The starting design is a 75-residue minibinder that lays its first two helices, and the loop between them, against an ArsR family transcriptional regulator from Heliorestis.

Target sequence, possibly a single domain of the protein: MKDQELLQILRAVADESRLKILRTLEKRELCNCEITDVFSLRQSTVSHHLKILAEAHLITVRKEGKWNYYQLNHSTLEQLGPSLLQYVSAQIEEKPLCTREC

Starting binder: SSEFDAFFESLEEILEEDDLGDDDIKELLSIVEDGVWYGVFTEEQVEKLKEIAEEKGIKELKEAVKEVVEAFKNS

This is the structural model for those sequences.
Amino acid sequence: MKDQELLQILRAVADESRLKILRTLEKRELCNCEITDVFSLRQSTVSHHLKILAEAHLITVRKEGKWNYYQLNHSTLEQLGPSLLQYVSAQIEEKPLCTREC
Amino acid sequence: SSEFDAFFESLEEILEEDDLGDDDIKELLSIVEDGVWYGVFTEEQVEKLKEIAEEKGIKELKEAVKEVVEAFKNS
């Protein structure tokens, strides 16, 4: 996982409403109308959160007729923990710059 | 970018709602915080907006957020 993809996922999960949405989607898929009702959020607010989650590849959409059904993307979540650990464990090339002349 | 345009459109839609109440403060601030990442708000502006929300409430917060958005559009 690239660093920018990791950062995008971390930003997407750093929100209480988005975490609640993800937790609910782990149990079953939901349509737009169910999300507004379950969370007592305005449609515009739900639309914003869903865009953020989709941009981070944390959810996917399935169309059935005129309805959009959202599902958790388990692959992205499964990669998040290992990717964070890999980032923290990565060797950082140290600047061999000045130790005595600065 | 398409992500910036989508965010900005979402922000403007929320700000056009005329029945926001005090129960909406937390979510509006959450969206404002997301806006730092898209470059619409600075962290300093977010801290001032949080103070406005705490001291004055949703009406003043919405107006202050609108002012930042208008200044951004004119820059």

On binder helix 1, F7 rests against the target's H48, S10 hydrogen-bonds to K51 and I14 lies against S44. The binder's E17, D19 and D24 form salt bridges with the target's R42. Along helix 2, the binder's E27 meets the target's S17, L41, T45 and H49, D34 pairs with R18 and H48, and W37 lies against R11. All structures and outcomes here are model predictions, untested by experiment.

If D18E is tested, it is predicted to come out behind the starting design. This binder loop position makes no steady contact with the target as either aspartate or glutamate, so the contacts do not explain the loss.

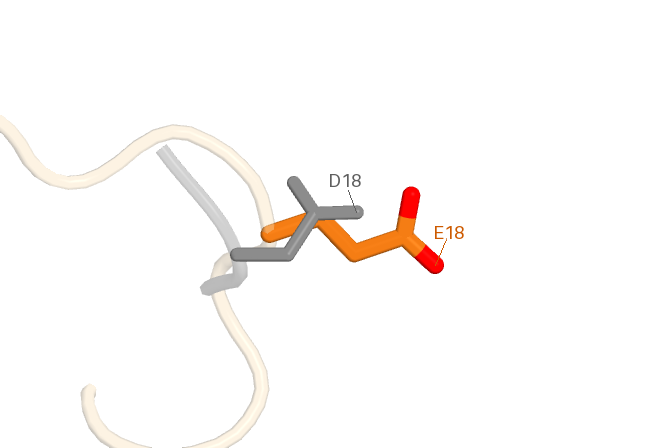
D18E, with no target residue near enough to draw; close-ups show the old side chain in gray, the new in orange and target residues in blue. Dashes in these pictures mark polar contacts in a single prediction; some don't hold up in repeat predictions, and the text doesn't count them.

With E3P installed, the binder is expected to be far inferior to the starting design. E3, early in helix 1, lies against the target's E55 despite their like charges. Proline removes that repulsion, yet the model can no longer place the binder reliably. A change to the start of the helix may unsettle this particular fit, but the cause is uncertain.

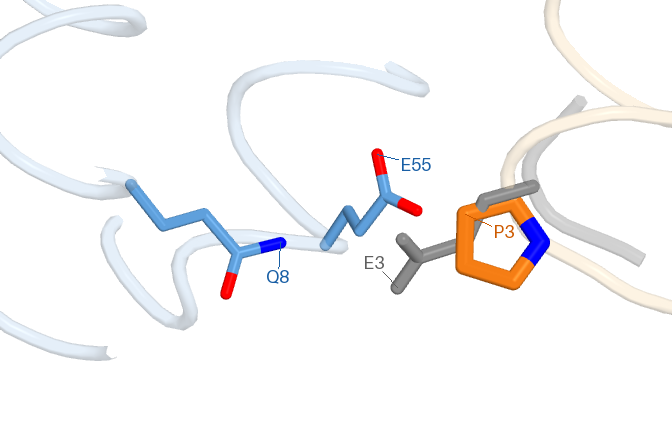
E3P with the target's Q8 and E55.

In the S10A variant, the binder's predicted hold on the target is much stronger. Serine's hydrogen bond to the target's K51 goes, the binder shifts, and alanine settles against S44. The binder's E3 now reaches I52, A6 meets K51 and E13 hydrogen-bonds to S44. Meanwhile, I14 and E17 leave S44, and D19 loses its salt bridge with R42. Alanine is small and favors helices, so it plausibly lets helix 1 seat more comfortably. This design becomes the current lead.

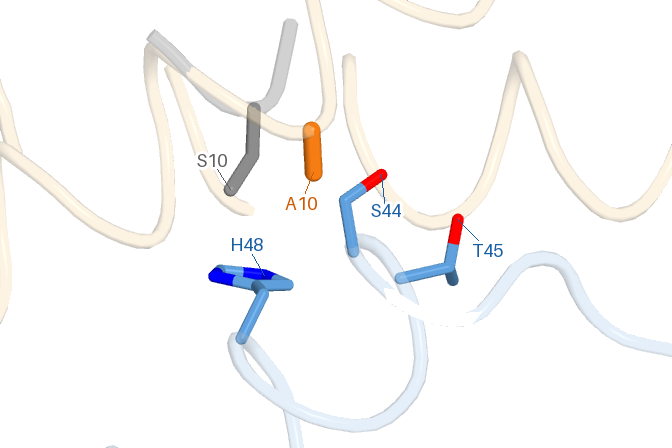
S10A with the target's S44, T45 and H48, the old binder overlaid on the new pose.

For the design combining L20Y, E27W and D34Q, we'd expect binding to be much weaker than the current lead's. No dependable binding position emerges. In the lead, the binder's E27 nestles against the target's L41, R42 and T45, forming a salt bridge with R42 and hydrogen bonds to its backbone and to T45. Tryptophan is bulky and uncharged, a poor match for that role. Glutamine at 34 also forfeits the salt bridge with R18, while tyrosine enlarges a residue that only grazes R42. Any of these could contribute.

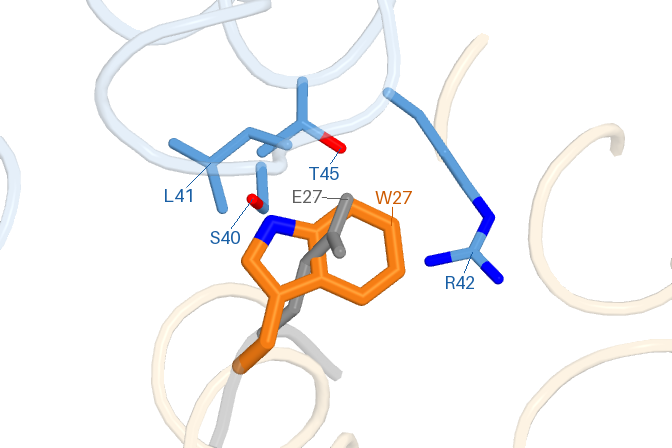
E27W with the target's S40, L41, R42 and T45, the variant overlaid on the earlier pose.

Take I14L, E27Y and D34E together, and the prediction is a binder that holds the target far worse. Its placement is again uncertain. Leucine reshapes the side chain lying against the target's R42, and glutamate at 34 keeps the charge that pairs with R18 but extends its reach. Tyrosine at 27 cannot supply the salt bridge with R42, which makes it the likeliest suspect, though it is not isolated.

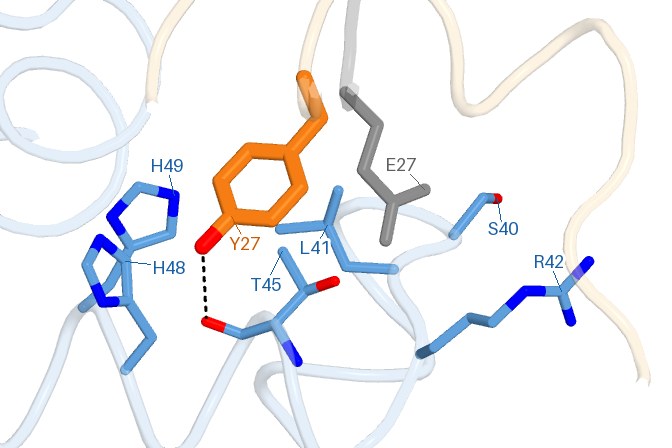
E27Y with the target's S40, L41, R42, T45, H48 and H49.

If E3N, K26H and I31V are tested together, they should, by the model, fall behind the current lead. The lead's E3 forms a salt bridge with the target's R11 and touches K51, I52 and E55, whereas asparagine keeps only K51. Histidine at 26 touches E16 without lysine's salt bridge. Valine at 31 merely brushes T45 and H48, where isoleucine sits firmly against T45. The binder's I14 and E17 also stop resting against R42, so the loss may reflect a general loosening.

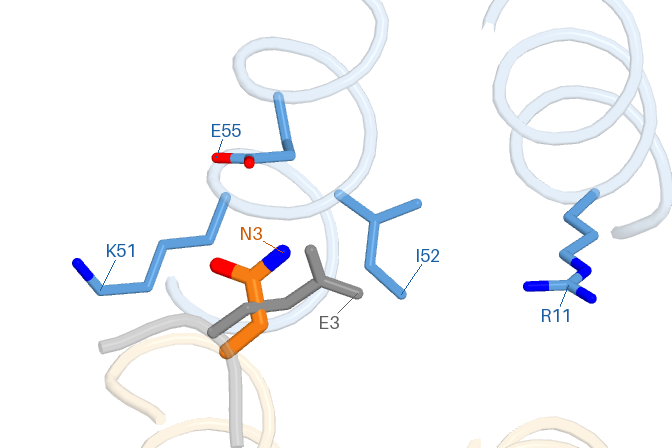
E3N with the target's R11, K51, I52 and E55.

With E17D installed, the binder is predicted to be equivalent to the current lead. The shorter loop residue no longer lies against the target's R42 but keeps the salt bridge. Either acid appears adequate here, and the lead stays as it is.

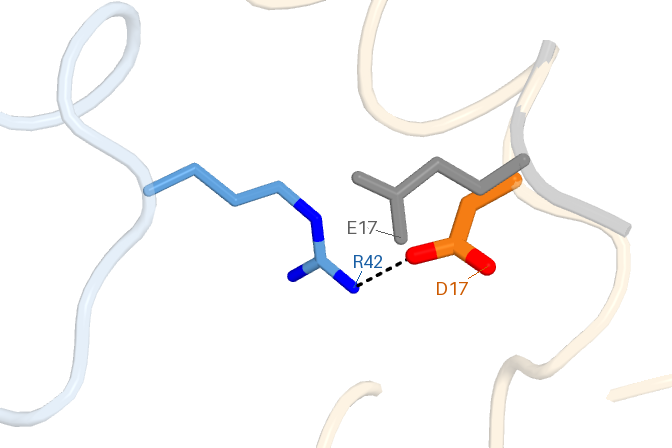
E17D with the target's R42.

In the E13D variant, the modelled hold on the target is essentially unchanged. Aspartate preserves the hydrogen bond from helix 1 to the target's S44 and also rests against that residue, while the binder's A10 picks up H48. The added contacts bring no clear benefit, and the replacement is not kept.

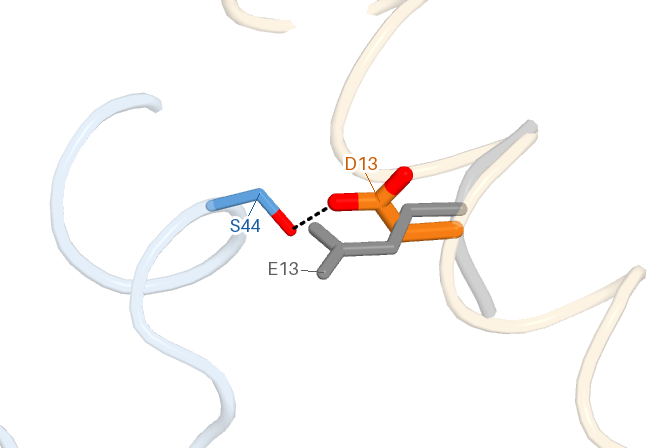
E13D with the target's S44.

For the K26P variant, we'd expect binding on par with the current lead's. Lysine's salt bridge with the target's E16 disappears, and proline makes no steady contact. That pairing seems dispensable, and proline may be tolerated because it sits near the beginning of helix 2. The lead retains K26.

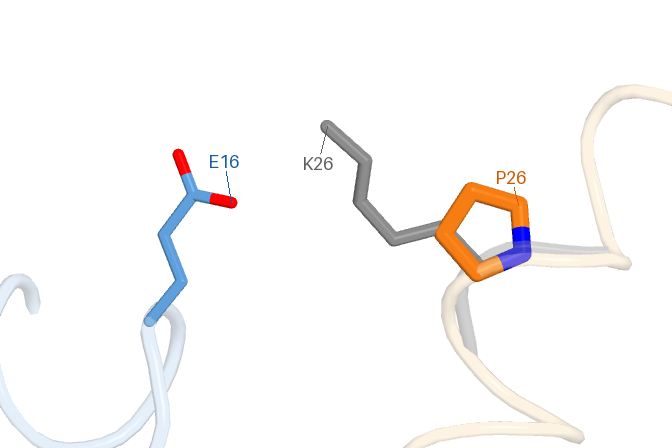
K26P with the target's E16.

Combine E27F, S30H and I31N, and the binder is predicted to bind far worse. The model finds no convincing way to seat it. Phenylalanine cannot make E27's polar bonds to the target's R42 and T45, histidine replaces the small serine that hydrogen-bonds to D15, and asparagine puts a polar group where isoleucine meets T45. This whole stretch of helix 2 changes at once, so the blame cannot be divided.

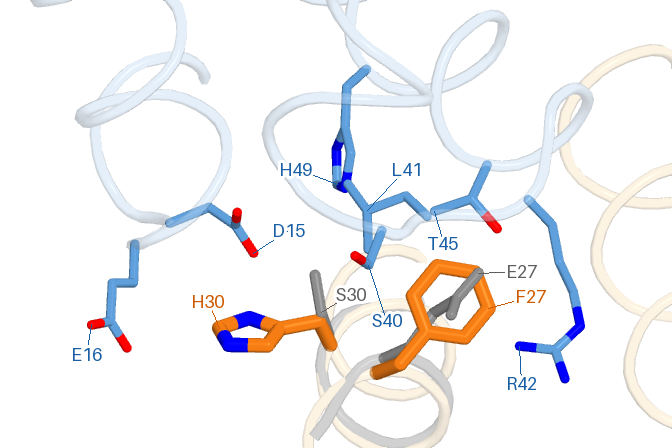
E27F and S30H with target residues including D15, L41, R42 and T45, the variant overlaid on the earlier pose.

If A10E, E27Q and S30R are tested together, they are expected to land far behind the current lead. Here too the binder has no reliable position. Glutamine is close to glutamate in size and can hydrogen-bond, but lacks the charge to pair with the target's R42. The other replacements put long, charged side chains where small ones face the target's S44 and D15. Arginine could in principle pair with D15, but crowding at either site may matter as much as the lost charge.

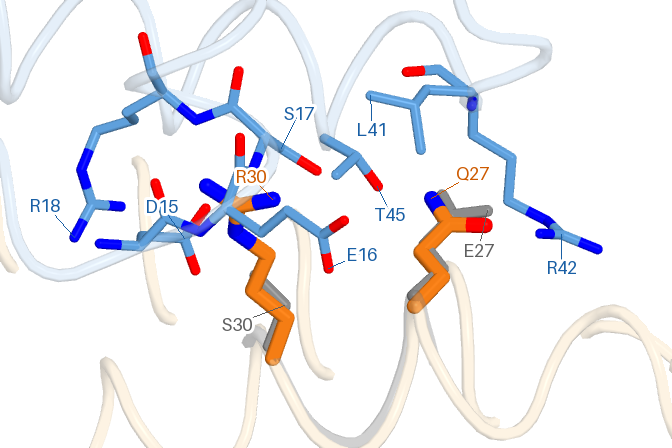
E27Q and S30R with target residues including D15, R18, R42 and T45, the variant overlaid on the earlier pose.

With E3D, F7Y and D24L installed, the modelled binder is far inferior to the current lead. Aspartate at 3 loses the target's R11, K51 and I52 while staying beside the like-charged E55. Tyrosine at 7 still lies against H48, now carrying a hydroxyl. Leucine at 24 touches R42 but gives up the salt bridge. The binder's I31 gains H48, and I14 loses R42. Weaker charge pairing is a plausible cause, although the added hydroxyl cannot be excluded.

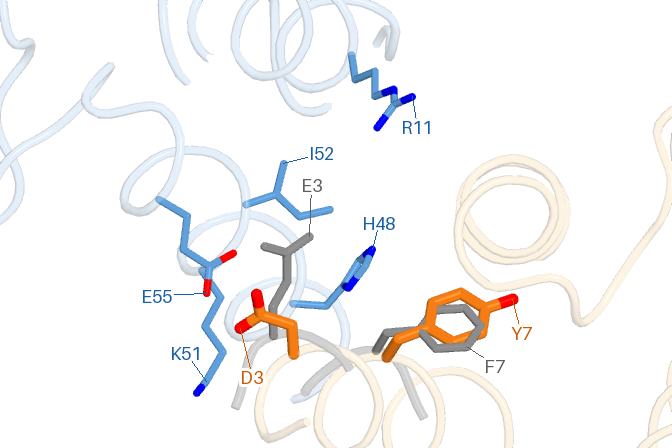
E3D and F7Y with the target's R11, H48, K51, I52 and E55.

In the design carrying A6V, E33N and W37Y, the computed hold on the target is stronger. Alanine at 6 touches the target's K51, whereas the larger valine fits against S47 and H48, and the backbone of the binder's S1 gains a hydrogen bond to K51. Position 33 makes no steady contact either way, and tyrosine at 37 takes over tryptophan's place against R11. The contacts suggest valine as the source of the gain, but it is not tried alone. All three replacements go forward in the new lead.

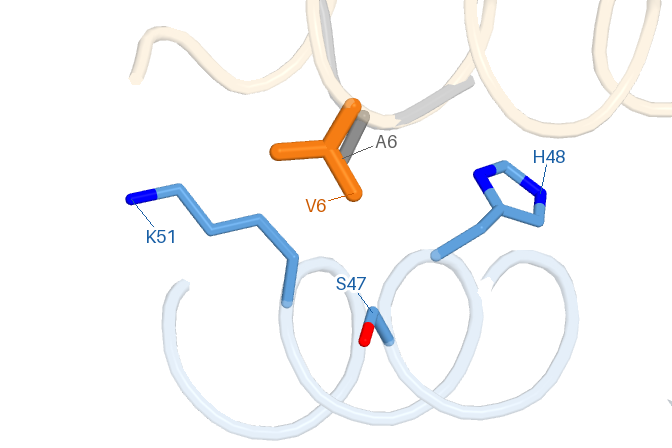
A6V with the target's S47, H48 and K51.

For the combination of E3P, E16D and Y37S, we'd expect binding about level with the current lead's. Proline loses the salt bridge with the target's R11 but touches K51 and E55. Serine at 37 lets go of R11, the binder's position 16 remains out of contact, and its D34 gains I52. The same proline is very costly in the starting design, so its effect apparently depends on the surrounding sequence, perhaps because helix 1 is now better seated. The lead is unchanged.

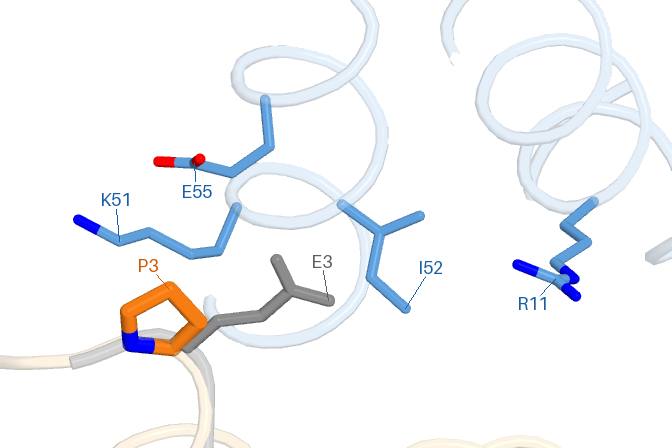
E3P with the target's R11, K51, I52 and E55.

Make D18E in the current lead, and the prediction is that it binds about the same. Neither acid makes steady contact with the target. The penalty seen in the starting design does not recur, for reasons the contacts do not reveal, and D18 stays.

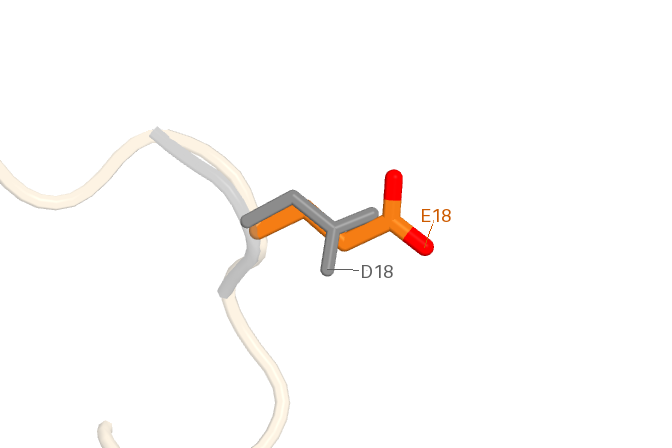
D18E, with no target residue near enough to draw.

If Y37S is tested alone, it is predicted to come out level with the current lead. Serine only skims the target's R11, where tyrosine lies against it, and the binder's E3 loses its salt bridge to the same arginine. Both contacts weaken at no evident cost, suggesting that R11 contributes little in this lead. Y37 is retained.

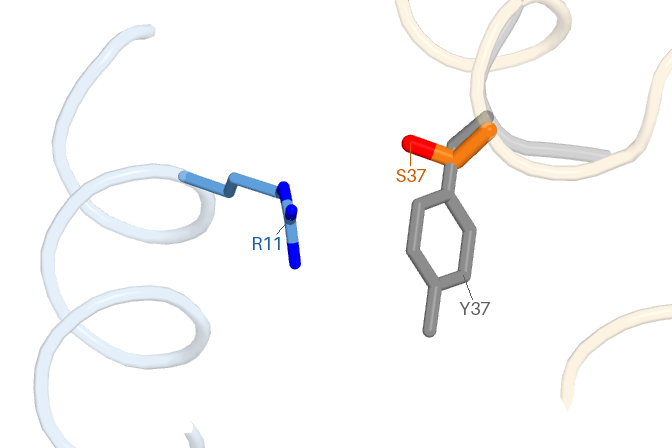
Y37S with the target's R11.

With E13M installed, the binder is expected to prove equivalent to the current lead. Methionine trades the hydrogen bond to the target's S44 for simple contact with it. As aspartate is also tolerated here, neither a particular length nor a charge seems necessary. The lead keeps E13.

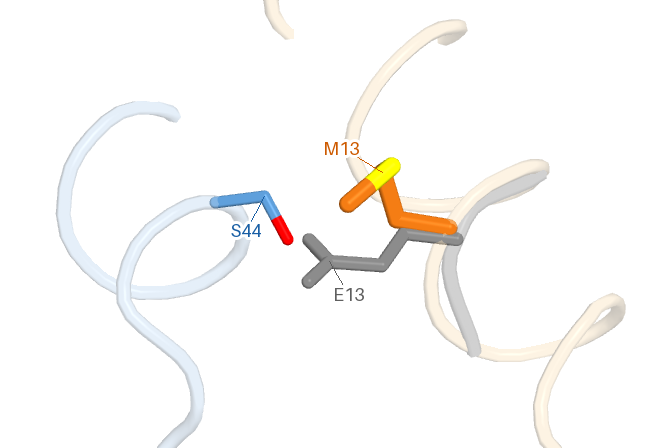
E13M with the target's S44.

In the design with S2W, D34W and Y38D, the predicted hold on the target is weaker. Tryptophan at 2 lies against the target's K51, which serine hardly reaches. Tryptophan at 34 spreads across R11, H48 and I52 but sacrifices aspartate's salt bridge with R18 and hydrogen bond to H48. Aspartate at 38 drops tyrosine's faint contacts. Elsewhere, the binder's V6, A10 and E13 gain K51, H48 and R42 respectively, while S1 loses its bond to K51, E3 its bridge to R11 and F7 its contact with H48. Added bulk seems not to repay the displaced interactions, though no single replacement can be blamed.

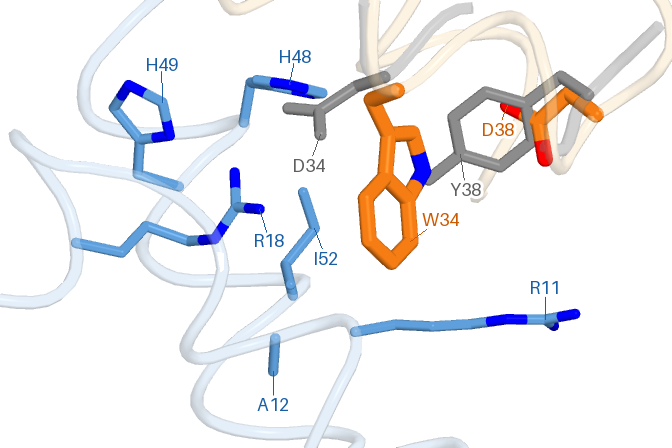
D34W and Y38D with the target's R11, A12, R18, H48, H49 and I52.

For the Y37F variant, we'd expect binding to match the current lead's. Phenylalanine lies against the target's R11 as tyrosine does, so the hydroxyl appears unnecessary. The replacement is not adopted.

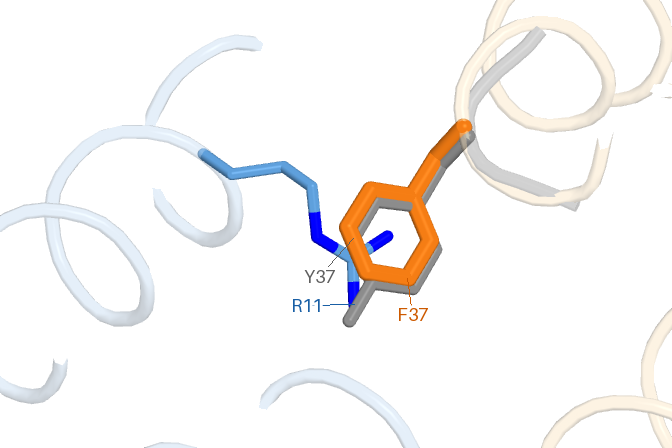
Y37F with the target's R11.

The best design overall carries A6V, S10A, E33N and W37Y. It is predicted to bind far better than the starting design, and its interface is modelled with confidence.

Final binder: SSEFDVFFEALEEILEEDDLGDDDIKELLSIVNDGVYYGVFTEEQVEKLKEIAEEKGIKELKEAVKEVVEAFKNS

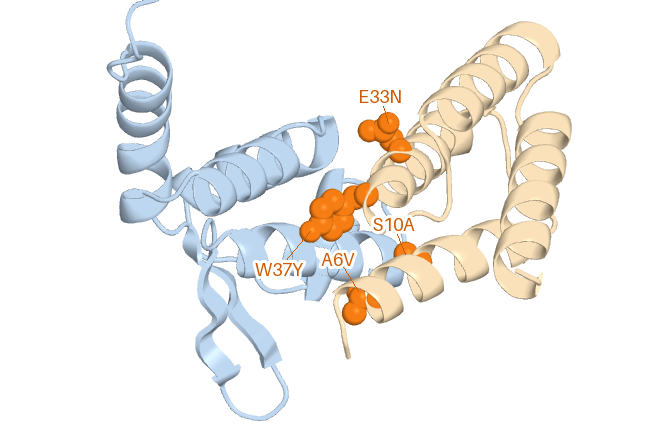
The final complex, with the target in pale blue, the binder in pale orange and side chains that differ from the start as orange spheres.

The predictions favor a binder whose first helix sits closely along the target's S44, S47 and H48. Alanine at binder position 10 is the one large gain traced to a single replacement. Valine at 6 belongs to a further improvement, and F7 supplies an aromatic contact with H48.

They also favor acidic side chains around the target's R42: glutamate at binder position 27, aspartate at 24 and either acid at 17, with the nonpolar I14 alongside. Further along helix 2, the preferred set is a small hydrogen-bonding residue at 30 facing D15, isoleucine at 31 against T45, and aspartate at 34 for R18 and H48. Every design that replaces E27 loses a reliable placement, although the evidence for 14, 24, 27, 30, 31 and 34 comes entirely from combined replacements.

Binder positions 13, 26 and 37 look permissive, while 3 and 18 depend on the rest of the sequence. The predictions argue against trading the central acids for bulky or uncharged side chains, and against placing long residues at 10 and 30, even where a larger side chain might touch more of the target.